Minibinder design against a ChbG/HpnK family deacetylase

The target is a ChbG/HpnK family deacetylase from an Oscillospiraceae bacterium.

Target sequence: MIYFCADDYGLCDNTSGHIQKCIDKGALNKVSVFPNFDKIDLHKISENKNIRISLHINLVEGVCMANADEIDLIADKNKNFKYTFGGLFKLWLFHPKKLEAQVYKEIKAQVLFWKSILPEGTHFCIDSHQHTHMIPAVFKALIKVLNDEKIDLKYLRIPAEPLIPYIKTPSLYFTYNPVNIIKQWLLKFLWLINKNKLKEQKVHTAYFFGILFSGKMDEKRVSKILPGYIKLAQKNGSDIEVLFHPGYLDKNSFCFKDKNIAFKNFYLSENRKTEFDSVMKISERSVK

Starting binder sequence: SSKEQFEMFMIQLIEKLMDSPPDMSFEEFKKLIHDHVEESEKNMPHLKESPDYKAFLKMRDRFL

The structures and binding effects described here may be plausible, but all are computed and none is measured.

1. Given S20A, the model would expect binding that is greatly diminished. Binder Ser20, in the loop after the first helix, makes a backbone hydrogen bond to target Lys183. Alanine keeps that bond and adds packing against target Val179, while binder Asp19 loses its contact with target Gly86. These small shifts hardly explain the loss, though the serine hydroxyl may help shape the loop.

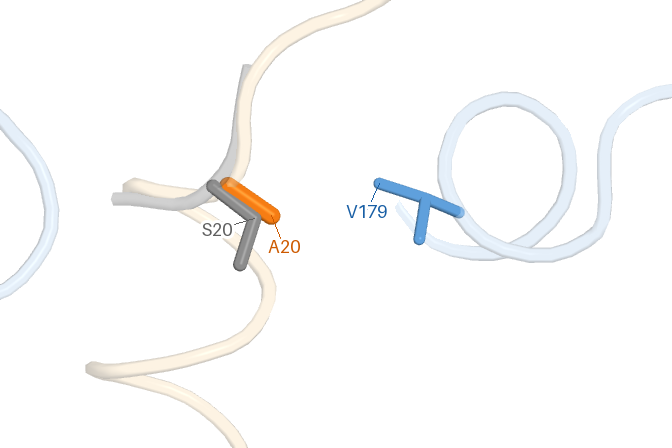
S20A beside target Val179, with the old side chain in gray, the new one in orange and target residues in blue. These views use one predicted model apiece and draw its polar contacts as dashes; the text counts only contacts that most of the models share.

2. E15Q likely disfavors complex formation, and strongly. Glu15, in the binder's first helix, lies against target Gly86, Gly87 and Lys90 and forms a salt bridge with the lysine. With glutamine, the binder has no reliable predicted placement. Glutamine keeps the bulk but drops the charge, which may be costly when no other binder residue pairs with Lys90.

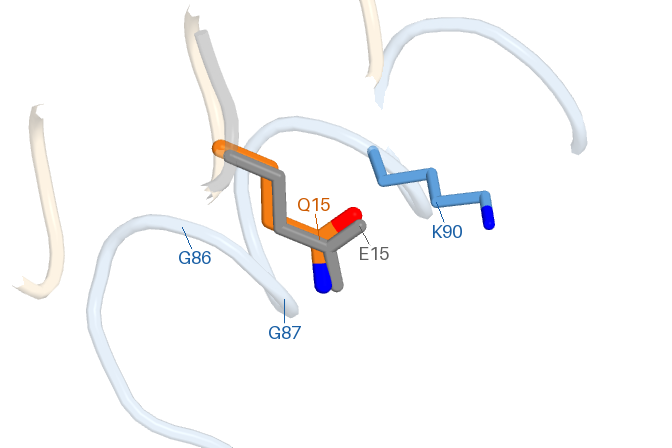
E15Q with target Gly86, Gly87 and Lys90.

3. E15L is predicted to render the binder far less potent at binding the target. Again, no convincing complex emerges. Leucine cannot replace the glutamate's salt bridge to target Lys90, and its branched side chain may fit poorly against the target helix at Gly86 and Gly87.

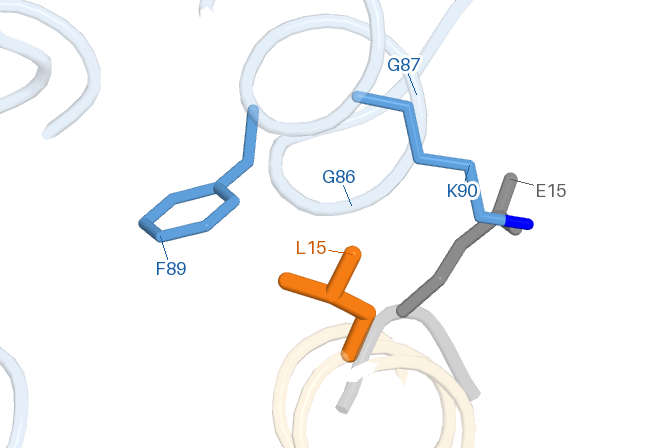
E15L with target Gly86, Gly87, Phe89 and Lys90.

4. The likely effect of M18Q is that binding gets much weaker. Met18, late in the binder's first helix, packs against target Phe85, Lys183 and Leu186, and the variant cannot be placed with confidence. The ring, the leucine and the lysine's carbon chain offer a greasy surface that presumably suits methionine better than a polar amide.

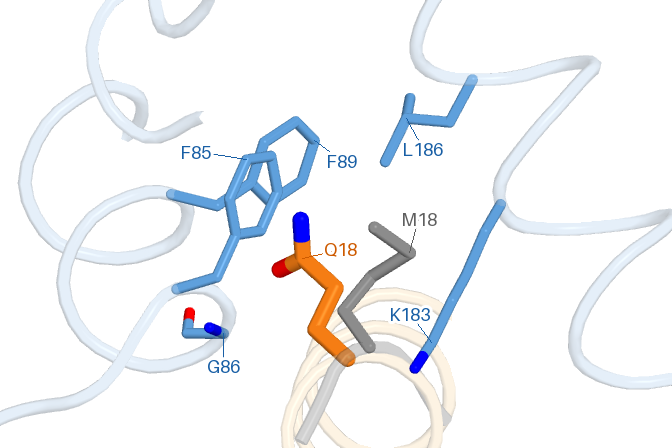
M18Q laid onto the earlier design's pose, with target Phe85, Gly86, Phe89, Lys183 and Leu186.

5. The predicted verdict on D19S is sharply reduced binding. Asp19, at the end of the binder's first helix, hydrogen-bonds to target Thr84 and to the backbone of Phe85 and Gly86. With serine, the binding mode is uncertain. A carboxylate is well suited to the exposed backbone amides at the start of a target helix, and a short, neutral serine probably cannot stand in for it.

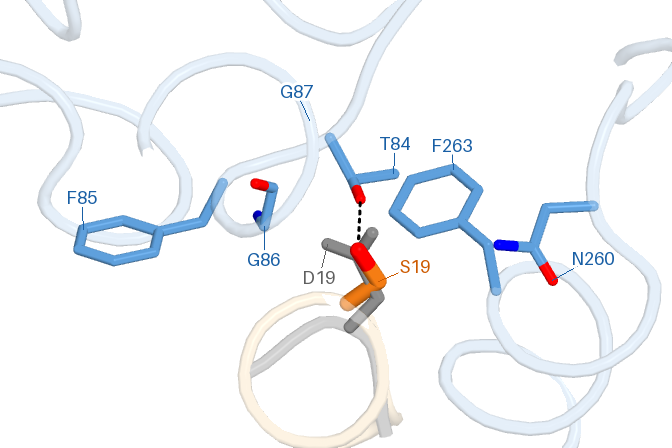
D19S with target Thr84, Phe85, Gly86, Gly87, Asn260 and Phe263.

6. D23E is likely a major setback. Asp23, in the binder's loop, only grazes target Asn177, Ser269 and Asn271, yet the glutamate variant yields no trustworthy complex. Such light contacts do not account for the result. Since the charge is unchanged, the shorter side chain may matter to the loop's geometry.

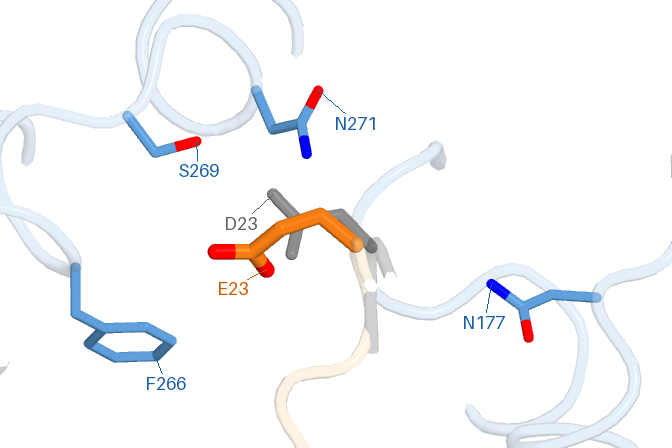
D23E with target Asn177, Phe266, Ser269 and Asn271.

7. Given Q12D, the model would expect binding that is improved. Gln12, in the binder's first helix, has no lasting contact with the target, whereas aspartate forms a salt bridge with target Lys90. The gain probably comes from giving this lysine another acidic partner, about a helical turn from binder Glu15. Q12D is carried forward into the best design so far.

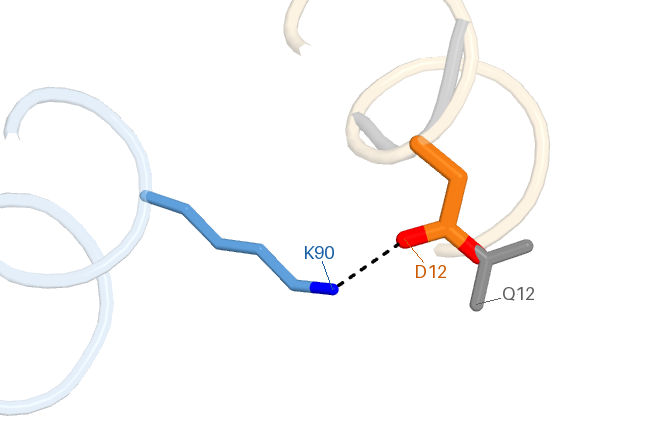
Q12D with target Lys90.

8. L17Y likely weighs heavily against complex formation, compared with the best design so far. Leu17, in the binder's first helix, rests on target Ile182, a natural pairing of aliphatic side chains. With tyrosine, the model settles on no dependable arrangement. The contacts leave the cause open and do not establish that the ring is too large for the site.

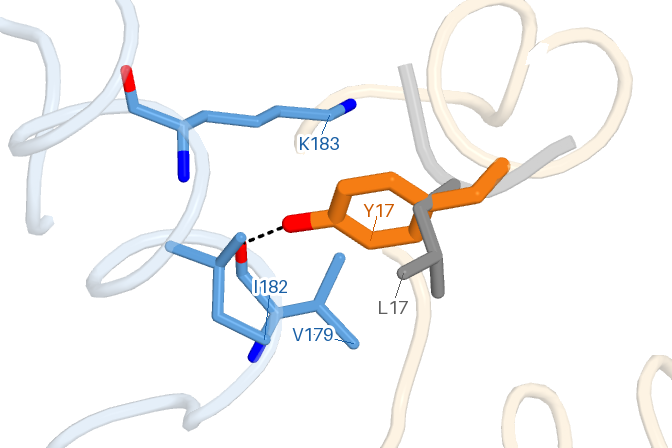
L17Y with target Val179, Ile182 and Lys183.

9. I11Y is expected to make the binder much less potent at binding the target. Ile11, in the binder's first helix, packs against target Lys90, Leu93 and Phe94, while the tyrosine variant has no well-defined docking position. A compact hydrophobic side chain may fit among these residues better than a long ring with a polar tip.

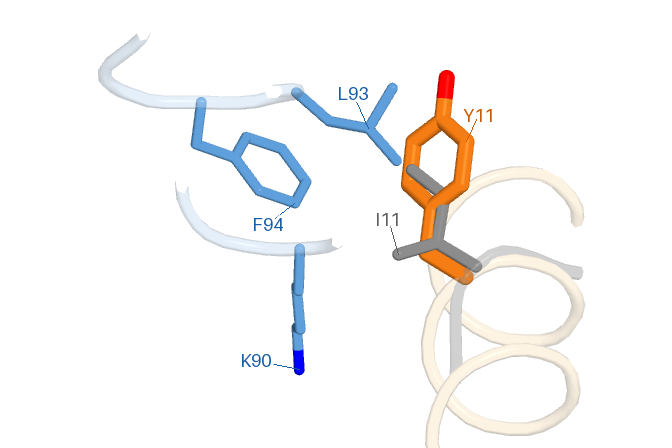
I11Y with target Lys90, Leu93 and Phe94.

10. The likely effect of S20N is that binding gets far weaker. Binder Ser20 holds target Lys183 through its backbone, which asparagine could in principle do too, but the predicted complex becomes unreliable. Together with the alanine result, this suggests that the loop needs serine's combination of small size and a hydroxyl.

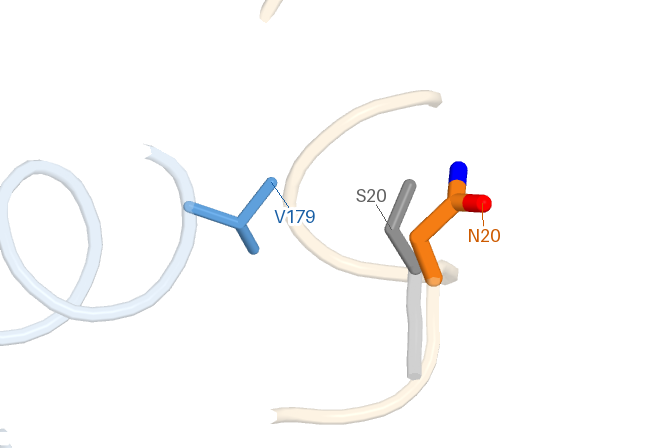
S20N laid onto the earlier design's pose, with target Val179.

11. The computed verdict on D23E, now made with Asp12 present, is reduced binding. In the best design so far, binder Asp23 hydrogen-bonds to target Asn271. Glutamate instead bonds to target Ser269 and merely packs against Asn271. The longer side chain seems to carry the carboxylate to a less useful position. The loss is milder than in variant 6, but aspartate is favored in both settings.

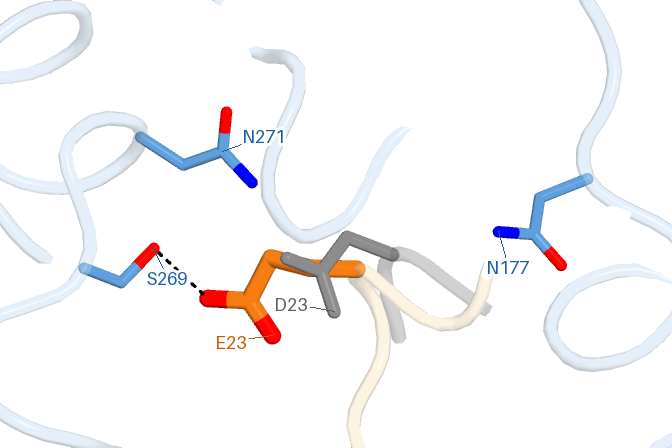
D23E with target Asn177, Ser269 and Asn271.

12. D12E is likely a wash. Aspartate and glutamate at binder position 12 each form a salt bridge with target Lys90. The flexible lysine can presumably reach either, so charge appears to matter more than length here. The best design so far keeps Asp12.

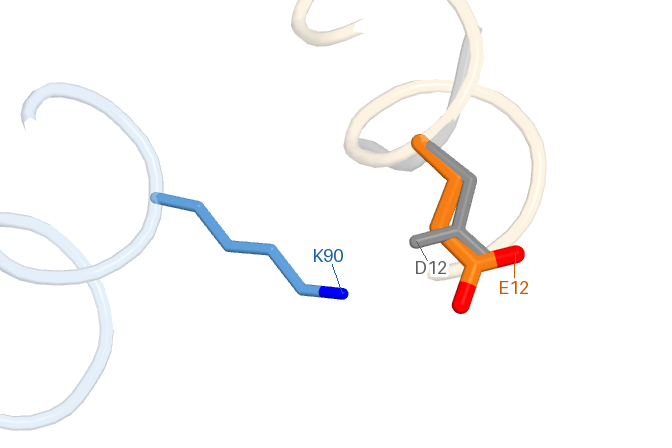
D12E with target Lys90.

13. Given M8D, the model would expect binding that is severely diminished. Met8, early in the binder's first helix, packs on target Phe94, and aspartate makes no persistent contact with the target. A short, charged side chain is a poor partner for an aromatic ring, so the lost hydrophobic packing is the probable cause. Unlike Asp12, this acid gains no salt bridge.

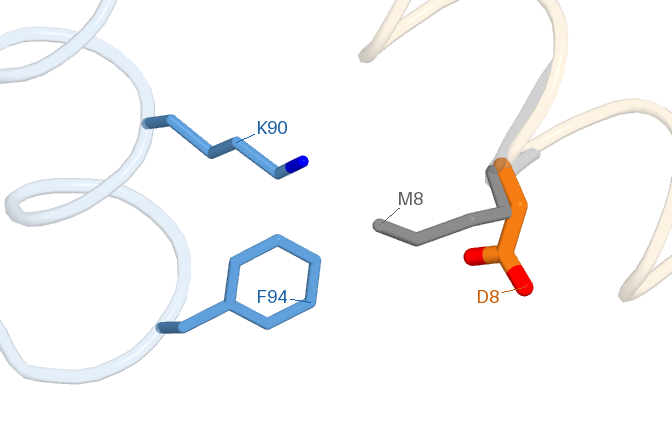
M8D with target Lys90 and Phe94.

14. E15A likely favors complex formation. Binder Glu15 lies against target Gly86 and Gly87 and pairs with Lys90. Alanine gives up the salt bridge and packs on Gly86 and Lys90. A methyl group may sit more comfortably against the glycine surface, while binder Asp12 still supplies a charge partner for the lysine. Glutamine and leucine were bulkier and were tried without Asp12, so size, background or both could explain the contrast. E15A joins Q12D in the best design so far.

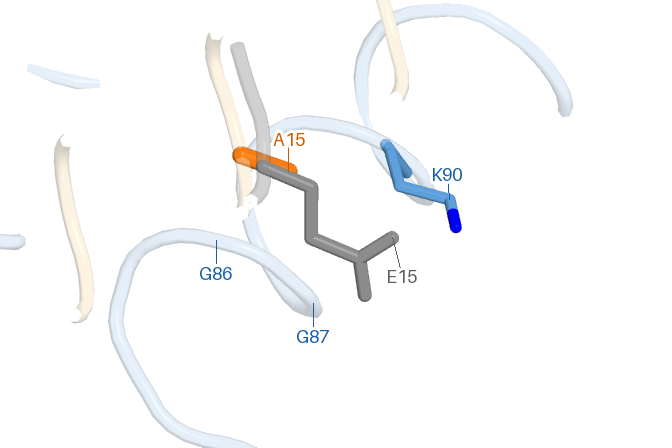
E15A with target Gly86, Gly87 and Lys90.

15. L17Y, now made with Ala15 present, is predicted to leave the binder neither more nor less potent at binding the target. Leucine and tyrosine both pack on target Val179 and Ile182, although with tyrosine binder Pro22 loses contact with target Phe266. Only Ala15 distinguishes this variant from variant 8, so tolerance of the ring appears to depend on the surrounding design. The best design so far keeps Leu17.

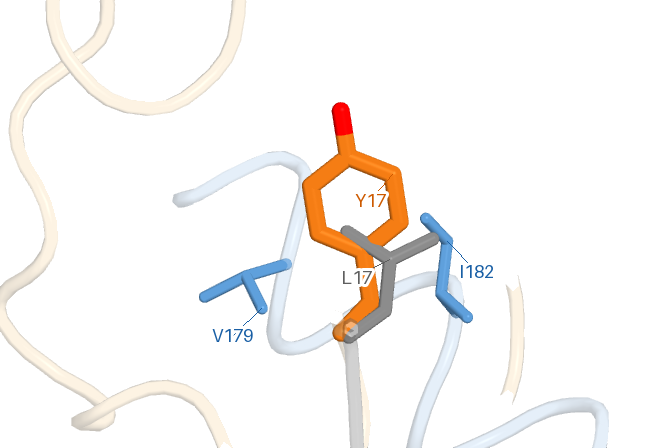
L17Y with target Val179 and Ile182.

16. The likely effect of S20D is that binding gets much weaker. The serine design has its backbone hydrogen bond to target Lys183, whereas the aspartate variant has no credible predicted placement, despite the nearby positive charge. As with alanine and asparagine, the loss may reflect a role for serine in shaping the binder's loop, though the contacts do not show this.

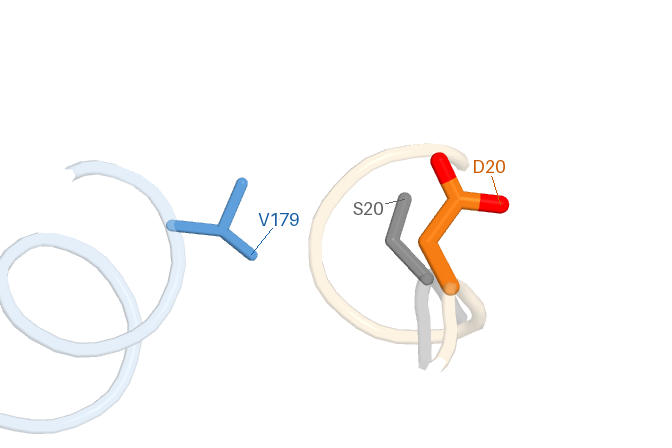
S20D with target Val179.

The best design overall carries Q12D and E15A. It is predicted to bind far better than the starting design, and its interface is modelled with confidence.

Final binder sequence: SSKEQFEMFMIDLIAKLMDSPPDMSFEEFKKLIHDHVEESEKNMPHLKESPDYKAFLKMRDRFL

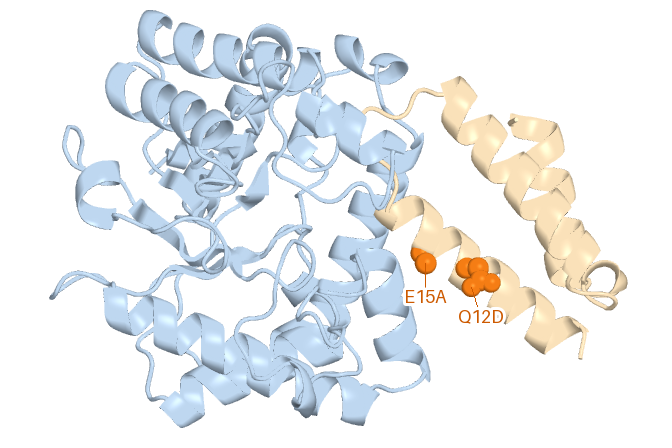
The whole final complex, with the target in pale blue, the binder in pale orange and the side chains that differ from the start as orange spheres.

The predictions favor a hydrophobic face along the binder's first helix. Met8 covers target Phe94, Ile11 meets Lys90, Leu93 and Phe94, Leu17 meets Val179 and Ile182, and Met18 lies against Phe85, Lys183 and Leu186. Binder Ile14 on target Phe89, and the second helix's Phe26 and Phe29 around target Pro178, extend this packing, though none of them was varied. Beside this face, the predictions favor an acid of either length at binder position 12 for target Lys90 and, with Asp12 in place, a small alanine at position 15 against target Gly86.

From the end of that helix through the loop, the favored binder residues are Asp19 for target Thr84 and the backbone of Phe85 and Gly86, Ser20 beside target Lys183, and Asp23 for target Asn271. Binder Pro21 and Pro22, also untested, pack on target Phe263 and Phe266 respectively, and the loop's backbone hydrogen-bonds to target Asn177 and Asn180.

The predictions argue against polar replacements for binder Met8 or Met18, tyrosine at position 11, bulky neutral residues at position 15 (at least without Asp12), shortening Asp19 to serine, lengthening Asp23 and replacing Ser20. Tyrosine at position 17 is at best neutral, so leucine is the safer choice there.